# Design review: a minibinder for a DUF1492 domain-containing protein

The binder covers a largely helical surface of a DUF1492 domain-containing protein, where leucines and aromatic rings lie among charged and polar side chains. The binder is a helical miniprotein of 68 residues.

Target sequence: MQDDARELLNELKYIPKKIQLLKEDIETTRKSLIKSPTYSDTRVKGGTLYSQEDKFVSIIDTTDYNKQLISELLDRKGEILQILNKLDHLEYLILFTLYCNDLTNDEAMEKLDIRNRNKFFKLKKQATEHLQMIMEREC

Starting binder: MSEKKKRILKRALKQFYDLDDEIIEIAVERVDAIDEDDVDDEEEIEEEAYELMKEAYLMYLERLKAAL

Folding the sequences together gives this model.
Amino acid sequence: MQDDARELLNELKYIPKKIQLLKEDIETTRKSLIKSPTYSDTRVKGGTLYSQEDKFVSIIDTTDYNKQLISELLDRKGEILQILNKLDHLEYLILFTLYCNDLTNDEAMEKLDIRNRNKFFKLKKQATEHLQMIMEREC
Amino acid sequence: MSEKKKRILKRALKQFYDLDDEIIEIAVERVDAIDEDDVDDEEEIEEEAYELMKEAYLMYLERLKAAL
């Protein structure tokens, strides 16, 4: 039961990482286009002219696919955050800071001005348990 | 903007720090519009301000999608 909330939070944690990898893949693919040889050569190699055009089309298709995946990840992030919006104020901020911003526990404590570690971990546990209850009610 | 709203907004923007400037401006305007005369408790004002910030963050996600 509590595993559903932990899986949701883990999904939230990895969304920015997946988006970053897709953005890097887009940029790497785009740089391969820029680094393509400048062809002042008017000769047709003994194959087809399609190899350059096929490469260009493949780059466009890959970029469009990766942009669609990023859009889907942003939609999913919004969905997860709308579920988290049902938490109490401080509970939301603890989980948002830890999983959406991917901060360590100590970094989150500093950002939220929570100096007592036991209080912080109690609140984190309470937030995760409350999230689980919300998810079970919404099912 | 009242000193209560300024303190609350400073904390909220620190915690929702990835917003672009346009979304920040919208959030500031919405927080400033909270009617303090109808709300007796600073905690209640803060909760309303954070609800507006959560809405602003969802708007930010939509802008990221639009920029793809």

Every structure and outcome here is computed by prediction, with no measurement of binding. Each round mutates the incumbent, the best design so far, and is judged against it.

## Aromatic residues of helices 1 and 3

Round 1 makes p.Tyr17Asn in binder helix 1, where the tyrosine rests on target Asn101 and Lys111. Predicted stability is essentially unchanged, and the incumbent stays. The asparagine hydrogen-bonds to Lys111, perhaps offsetting the lost packing.

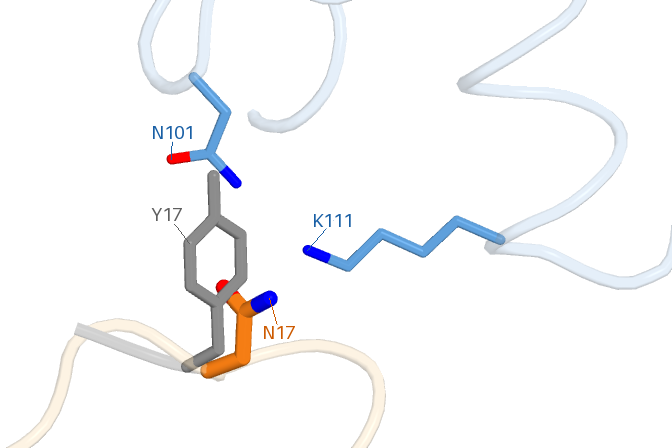
Binder p.Tyr17Asn, with the old side chain gray, the new one orange, and target Asn101 and Lys111 blue. Dashes in these pictures mark polar contacts in a single prediction; the text goes by what most predictions agree on, which may be fewer bonds.

Round 2 tries p.Tyr50Phe in helix 3, against target His89 and Leu93. The complex is predicted to be about as stable, so the mutation is dropped. Phenylalanine keeps both contacts, suggesting that the hydroxyl is dispensable.

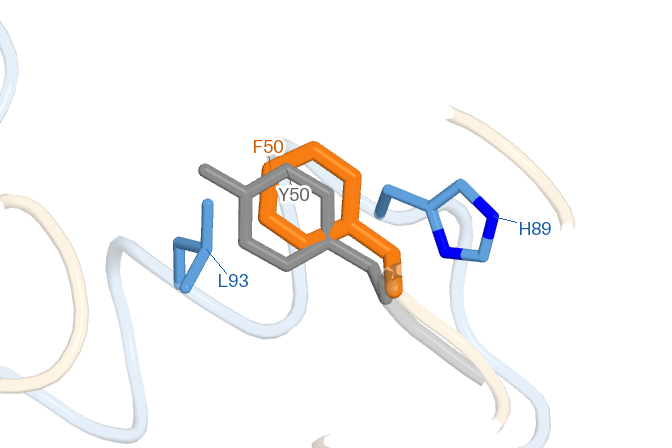
Binder p.Tyr50Phe beside target His89 and Leu93.

## Along helix 3 and at the interface edges

Round 3 pairs p.Tyr57His with p.Lys65Met. Binder Tyr57 hydrogen-bonds to target Lys77 and lies against it, Leu81, Phe96 and Cys100; binder Lys65 touches target Ser71 and Leu74 and forms a salt bridge with Asp75. The pair is predicted to destabilize the complex greatly. No reliable binding arrangement emerges, and the blame cannot be divided.

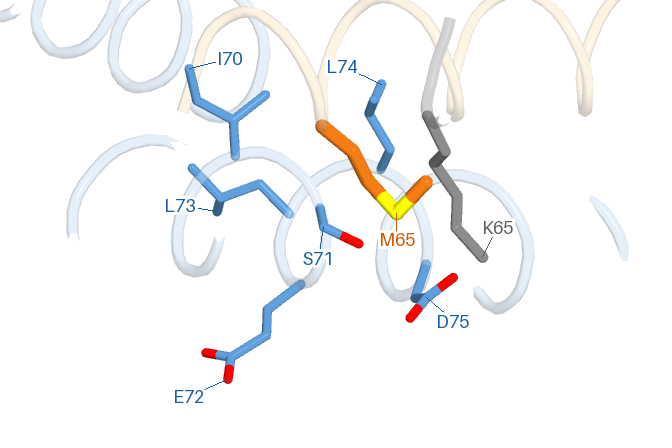
Binder p.Lys65Met, overlaid on the earlier pose, near target Ser71, Leu74 and Asp75.

Round 4 combines p.Gln15Trp and p.Leu68Trp. Binder Gln15 only grazes the target around Leu93 and Lys111, while the terminal Leu68 meets target Ile70 and Ser71. Severe destabilization is predicted. The binder's placement becomes uncertain, possibly because one or both tryptophans are too bulky.

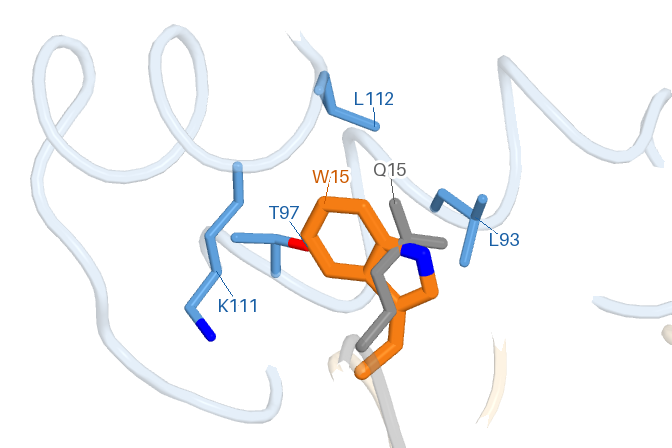
Binder p.Gln15Trp with target Leu93, Thr97, Lys111 and Leu112.

Round 5 applies p.Lys65Glu to the salt-bridge partner of target Asp75. This is predicted to destabilize the complex sharply. There is no dependable pose to inspect, but the likely cause is an attraction turned into repulsion between carboxylates.

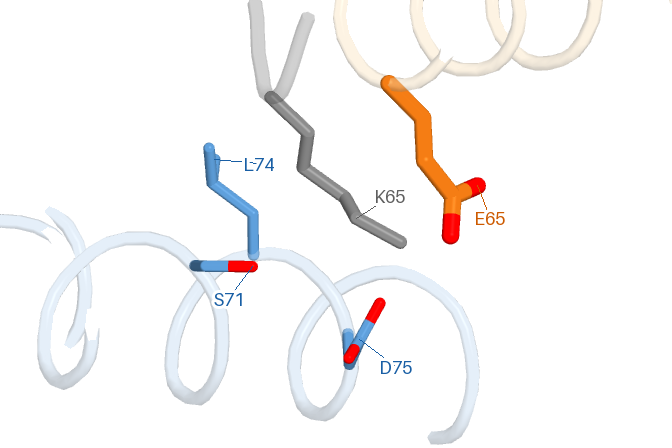
Binder p.Lys65Glu, overlaid on the earlier pose, with target Ser71, Leu74 and Asp75.

In round 6, p.Tyr57Asp replaces the ring lying among target Lys77, Leu81, Phe96 and Cys100. The predicted destabilization is large, and the binder finds no convincing position. A short, charged side chain probably cannot cover this mostly hydrophobic patch.

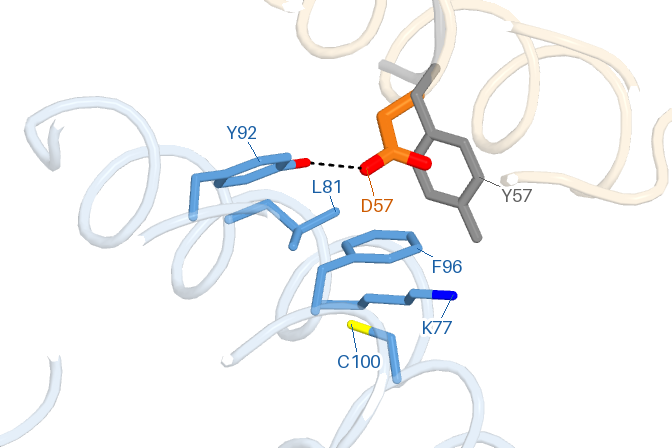
Binder p.Tyr57Asp among target Lys77, Leu81, Tyr92, Phe96 and Cys100.

Round 7 makes p.Leu61Met, where the leucine leans on target Lys77. It is predicted to destabilize the complex. Methionine touches target Gly78 as well as Lys77, so lost contacts are not the explanation; its more flexible chain may cost more to order.

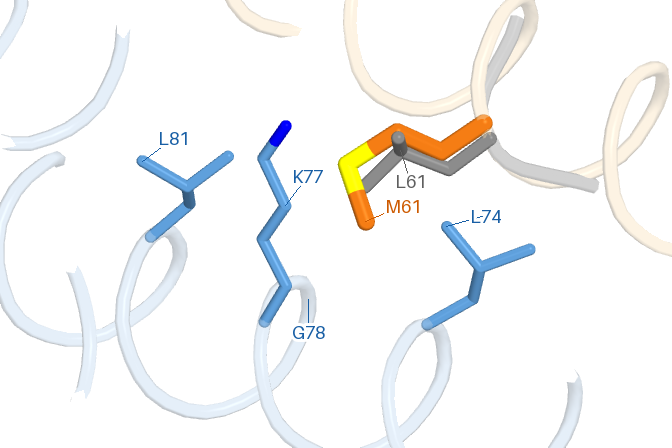
Binder p.Leu61Met near target Leu74, Lys77, Gly78 and Leu81.

Round 8 joins p.Leu58Lys to p.Lys65Asn. Binder Leu58 covers target Gly78, Leu81 and Gln82, and binder Lys65 pairs with target Asp75. Together the mutations are predicted to destabilize the complex severely, leaving no trustworthy pose. Burying a charge, losing the salt bridge or both could be responsible.

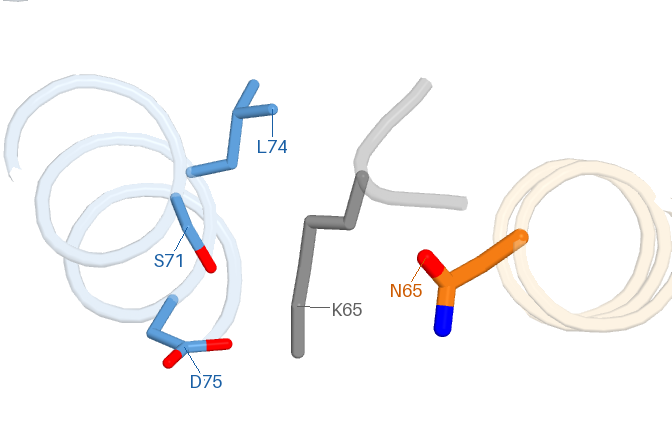
Binder p.Lys65Asn, overlaid on the earlier pose, beside target Ser71, Leu74 and Asp75.

Round 9 revisits the leucine against target Lys77 with p.Leu61Tyr. A large loss of stability is predicted, and the starting design remains the incumbent. The variant cannot be placed reliably. Taken with methionine, this suggests a snug site suited to a compact, branched side chain.

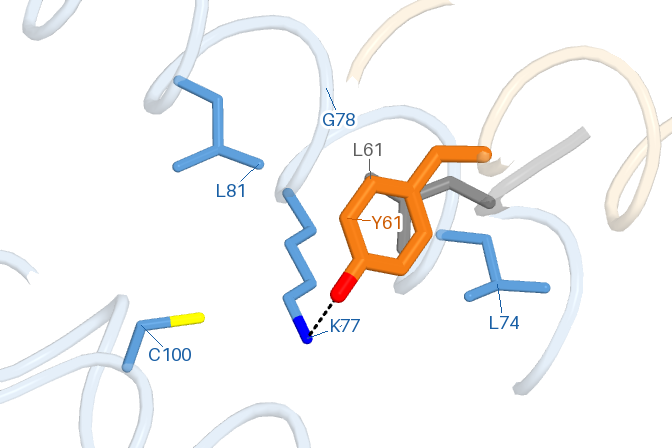
Binder p.Leu61Tyr with target Leu74, Lys77, Gly78 and Leu81.

## The end of helix 1 and the neighboring hydrophobic patch

Round 10 introduces p.Asp18Asn in the loop after helix 1, where the aspartate has no lasting target contact. The mutation is predicted to stabilize the complex greatly and enters the incumbent. The asparagine only brushes target Lys111, but its neighbors rearrange. Binder Gln15 and Phe16 gain backbone hydrogen bonds to target Lys111 and Asn101, respectively. Phe16 also trades target Tyr92 for Lys111, which binder Tyr17 leaves. Removing the charge may let this turn settle into a shape better suited to backbone bonding.

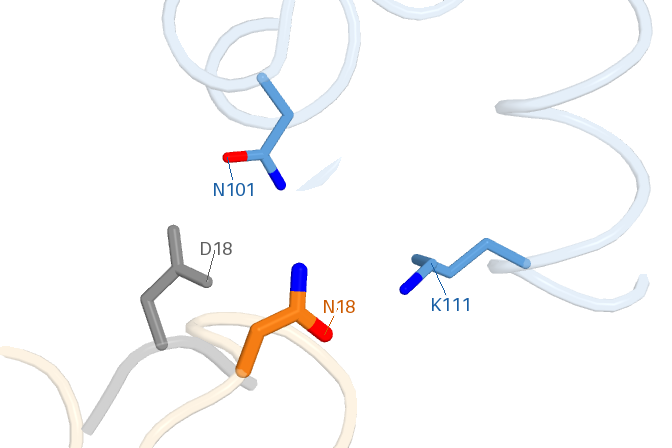
Binder p.Asp18Asn near target Asn101 and Lys111.

Round 11 tests p.Tyr57Arg, with the tyrosine bonded to target Lys77 and resting on Leu81 and Phe96. Strong destabilization is predicted. Arginine keeps Phe96 and hydrogen-bonds to target Tyr92, but loses Lys77 and Leu81, and the new backbone bonds in helix 1 disappear. As with aspartate, a charged group seems a poor substitute for the ring.

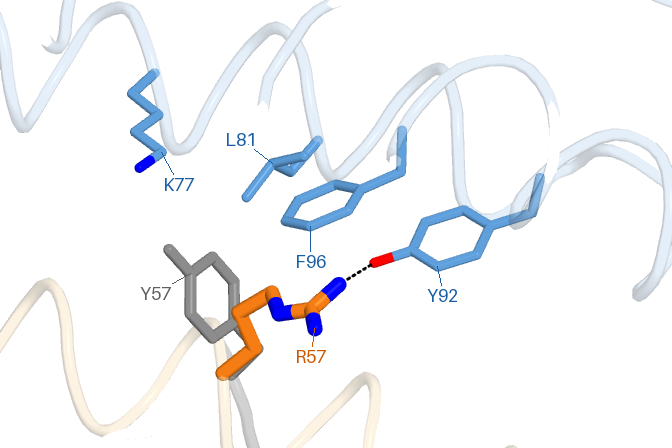
Binder p.Tyr57Arg among target Lys77, Leu81, Tyr92 and Phe96.

Round 12 couples p.Phe16Tyr with p.Tyr50Lys. Binder Phe16 nestles against target Leu93, Lys111 and Leu112, and binder Tyr50 against target His89 and Leu93. The combination is predicted to destabilize the complex heavily. The new tyrosine loses Lys111 and the lysine loses Leu93. Both add polarity near target leucines, so either could be at fault.

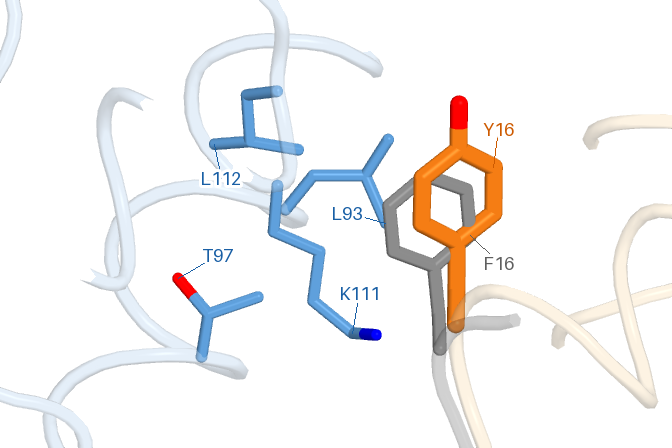
Binder p.Phe16Tyr with target Leu93, Thr97, Lys111 and Leu112.

Round 13 makes p.Gln15Lys, at a residue held to target Lys111 by hydrogen bonds involving the backbone. It is predicted to stabilize the complex and is carried forward. The lysine keeps those bonds and adds packing against Lys111, although binder Tyr57 no longer packs against target Lys77. The longer aliphatic stem may supply enough contact to outweigh the like charges.

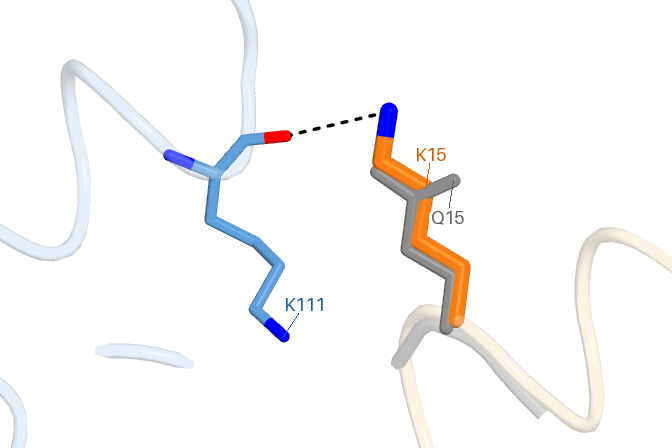
Binder p.Gln15Lys beside target Lys111.

In round 14, p.Tyr17Ala removes a side chain that now hydrogen-bonds to target Tyr92 and lies on Phe96. The complex is predicted to be far less stable. Alanine instead contacts target Asn101 and Lys111, while binder Lys15 loses its hold on Lys111. The ring may brace the rearranged turn, a role it would not yet have when asparagine is tolerated in round 1.

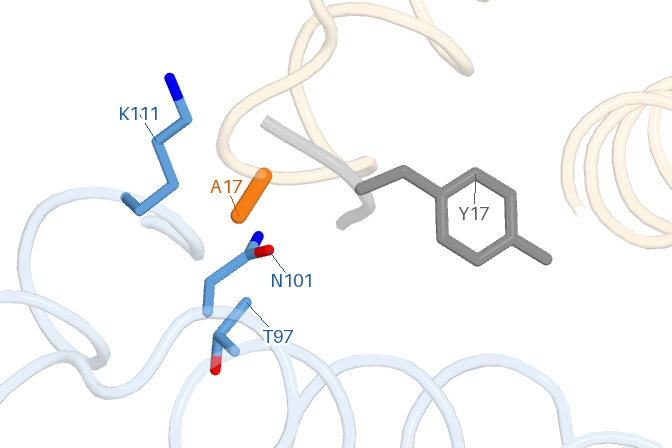
Binder p.Tyr17Ala, with the old binder overlaid on the new pose, near target Thr97, Asn101 and Lys111.

## Around target His89 and Lys111

Round 15 places p.Tyr50His where the tyrosine meets target His89. This is predicted to destabilize the complex. Histidine retains that contact, but binder Met53 leaves target Tyr92, and binder Lys54 loses its bonds to the backbone of target Asn85 and Leu87. Since phenylalanine is tolerated, a larger, less polar ring may seat this stretch better.

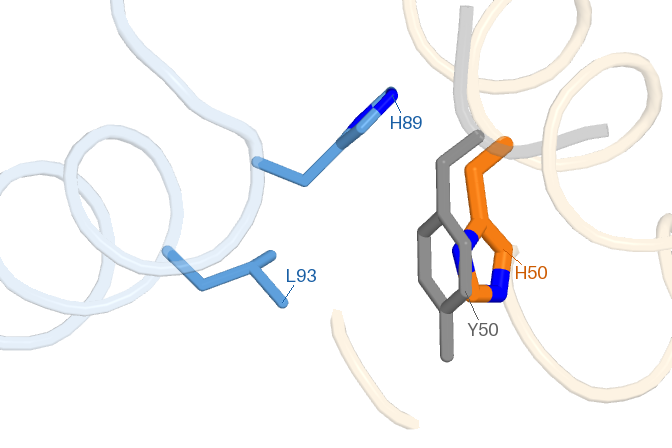
Binder p.Tyr50His beside target His89 and Leu93.

Round 16 reverses a charge with p.Lys15Glu, where the lysine bonds to and lies along target Lys111. The prediction is a destabilized complex. Glutamate keeps a backbone hydrogen bond but loses the packing and the bond to the backbone of Lys111. Fit apparently matters more here than opposite charges.

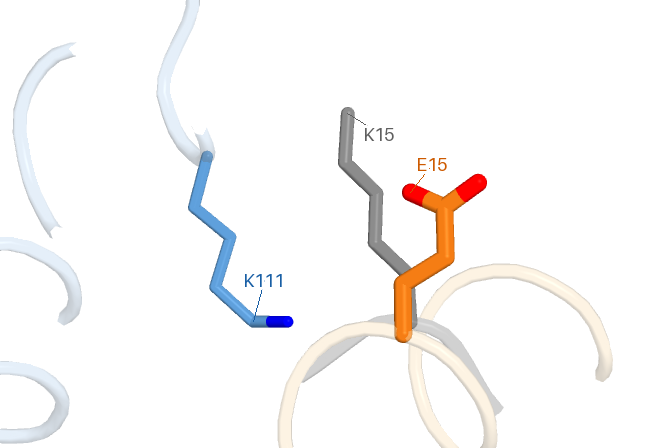
Binder p.Lys15Glu next to target Lys111.

Round 17 brings together p.Ile23Leu and p.Glu51Thr. Binder Ile23, in helix 2, has no persistent target contact, while binder Glu51 touches and hydrogen-bonds to target His89. The pair is predicted to stabilize the complex, and both join the incumbent. Threonine keeps the hydrogen bond without the packing, and leucine stays out of the interface. These contacts do not explain the gain, and neither mutation can be credited alone.

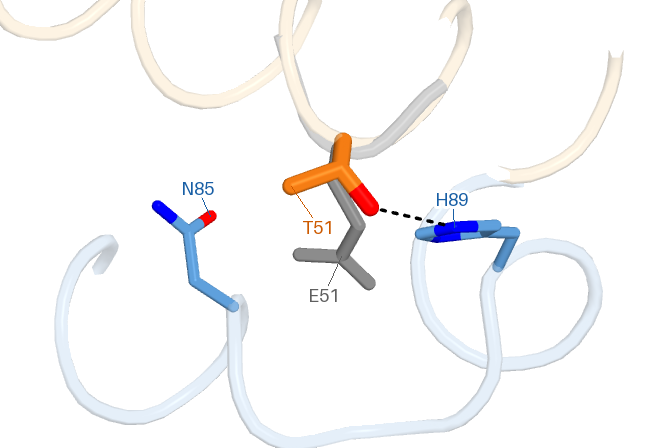
Binder p.Glu51Thr near target Asn85 and His89.

Round 18 combines p.Tyr17Ala with p.Lys54Ala. Binder Tyr17 engages target Tyr92 and Phe96; binder Lys54 lies on target Tyr92 and hydrogen-bonds to His89 and the backbone of Asn85 and Leu87. The two are predicted to destabilize the complex greatly. Binder Ala17 touches target Asn101, binder Ala54 keeps only target Tyr92, and binder Lys15 again releases target Lys111. Because p.Tyr17Ala is damaging alone, the cost of losing Lys54 remains unclear.

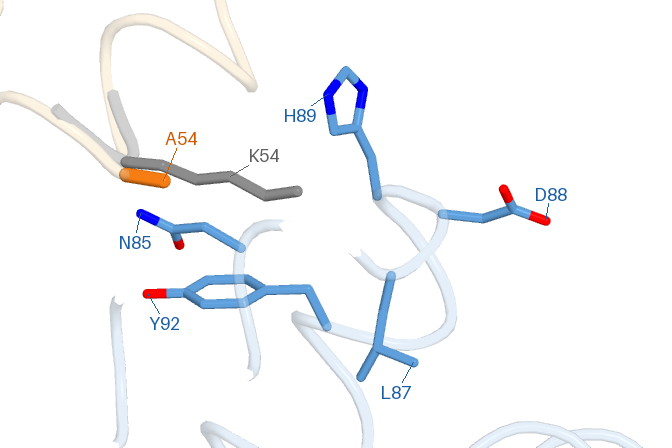
Binder p.Lys54Ala with target Asn85, Leu87, His89 and Tyr92.

## The whole interface

The best design is the incumbent from round 17, carrying p.Gln15Lys, p.Asp18Asn, p.Ile23Leu and p.Glu51Thr. Its interface is modelled with confidence, and its complex is predicted to be far more stable than the starting one.

Final binder: MSEKKKRILKRALKKFYNLDDELIEIAVERVDAIDEDDVDDEEEIEEEAYTLMKEAYLMYLERLKAAL

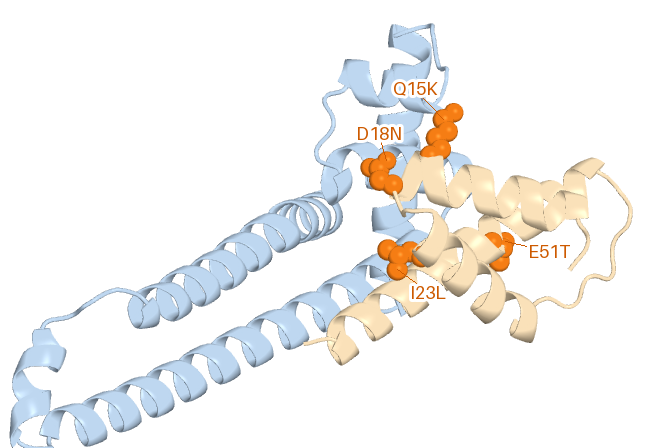
The final complex, with the target pale blue, the binder pale orange and side chains that differ from the start as orange spheres.

Along binder helix 3, the predictions favor tyrosine or phenylalanine at 50 beside target His89, tyrosine at 57 over target Leu81 and Phe96, leucine at 61 against target Lys77, and lysine at 65 opposite target Asp75. Binder Lys54, Leu58 and Leu68 also line the interface, though none is tested alone.

At the end of binder helix 1, they favor a turn that hydrogen-bonds through its backbone to target Asn101 and Lys111, with lysine at 15, aromatic rings retained at 16 and 17, and neutral asparagine at 18. They argue against acidic residues at 15, 18 and 65, charge at 57, histidine at 50, longer or bulkier side chains at 61, and alanine at 17.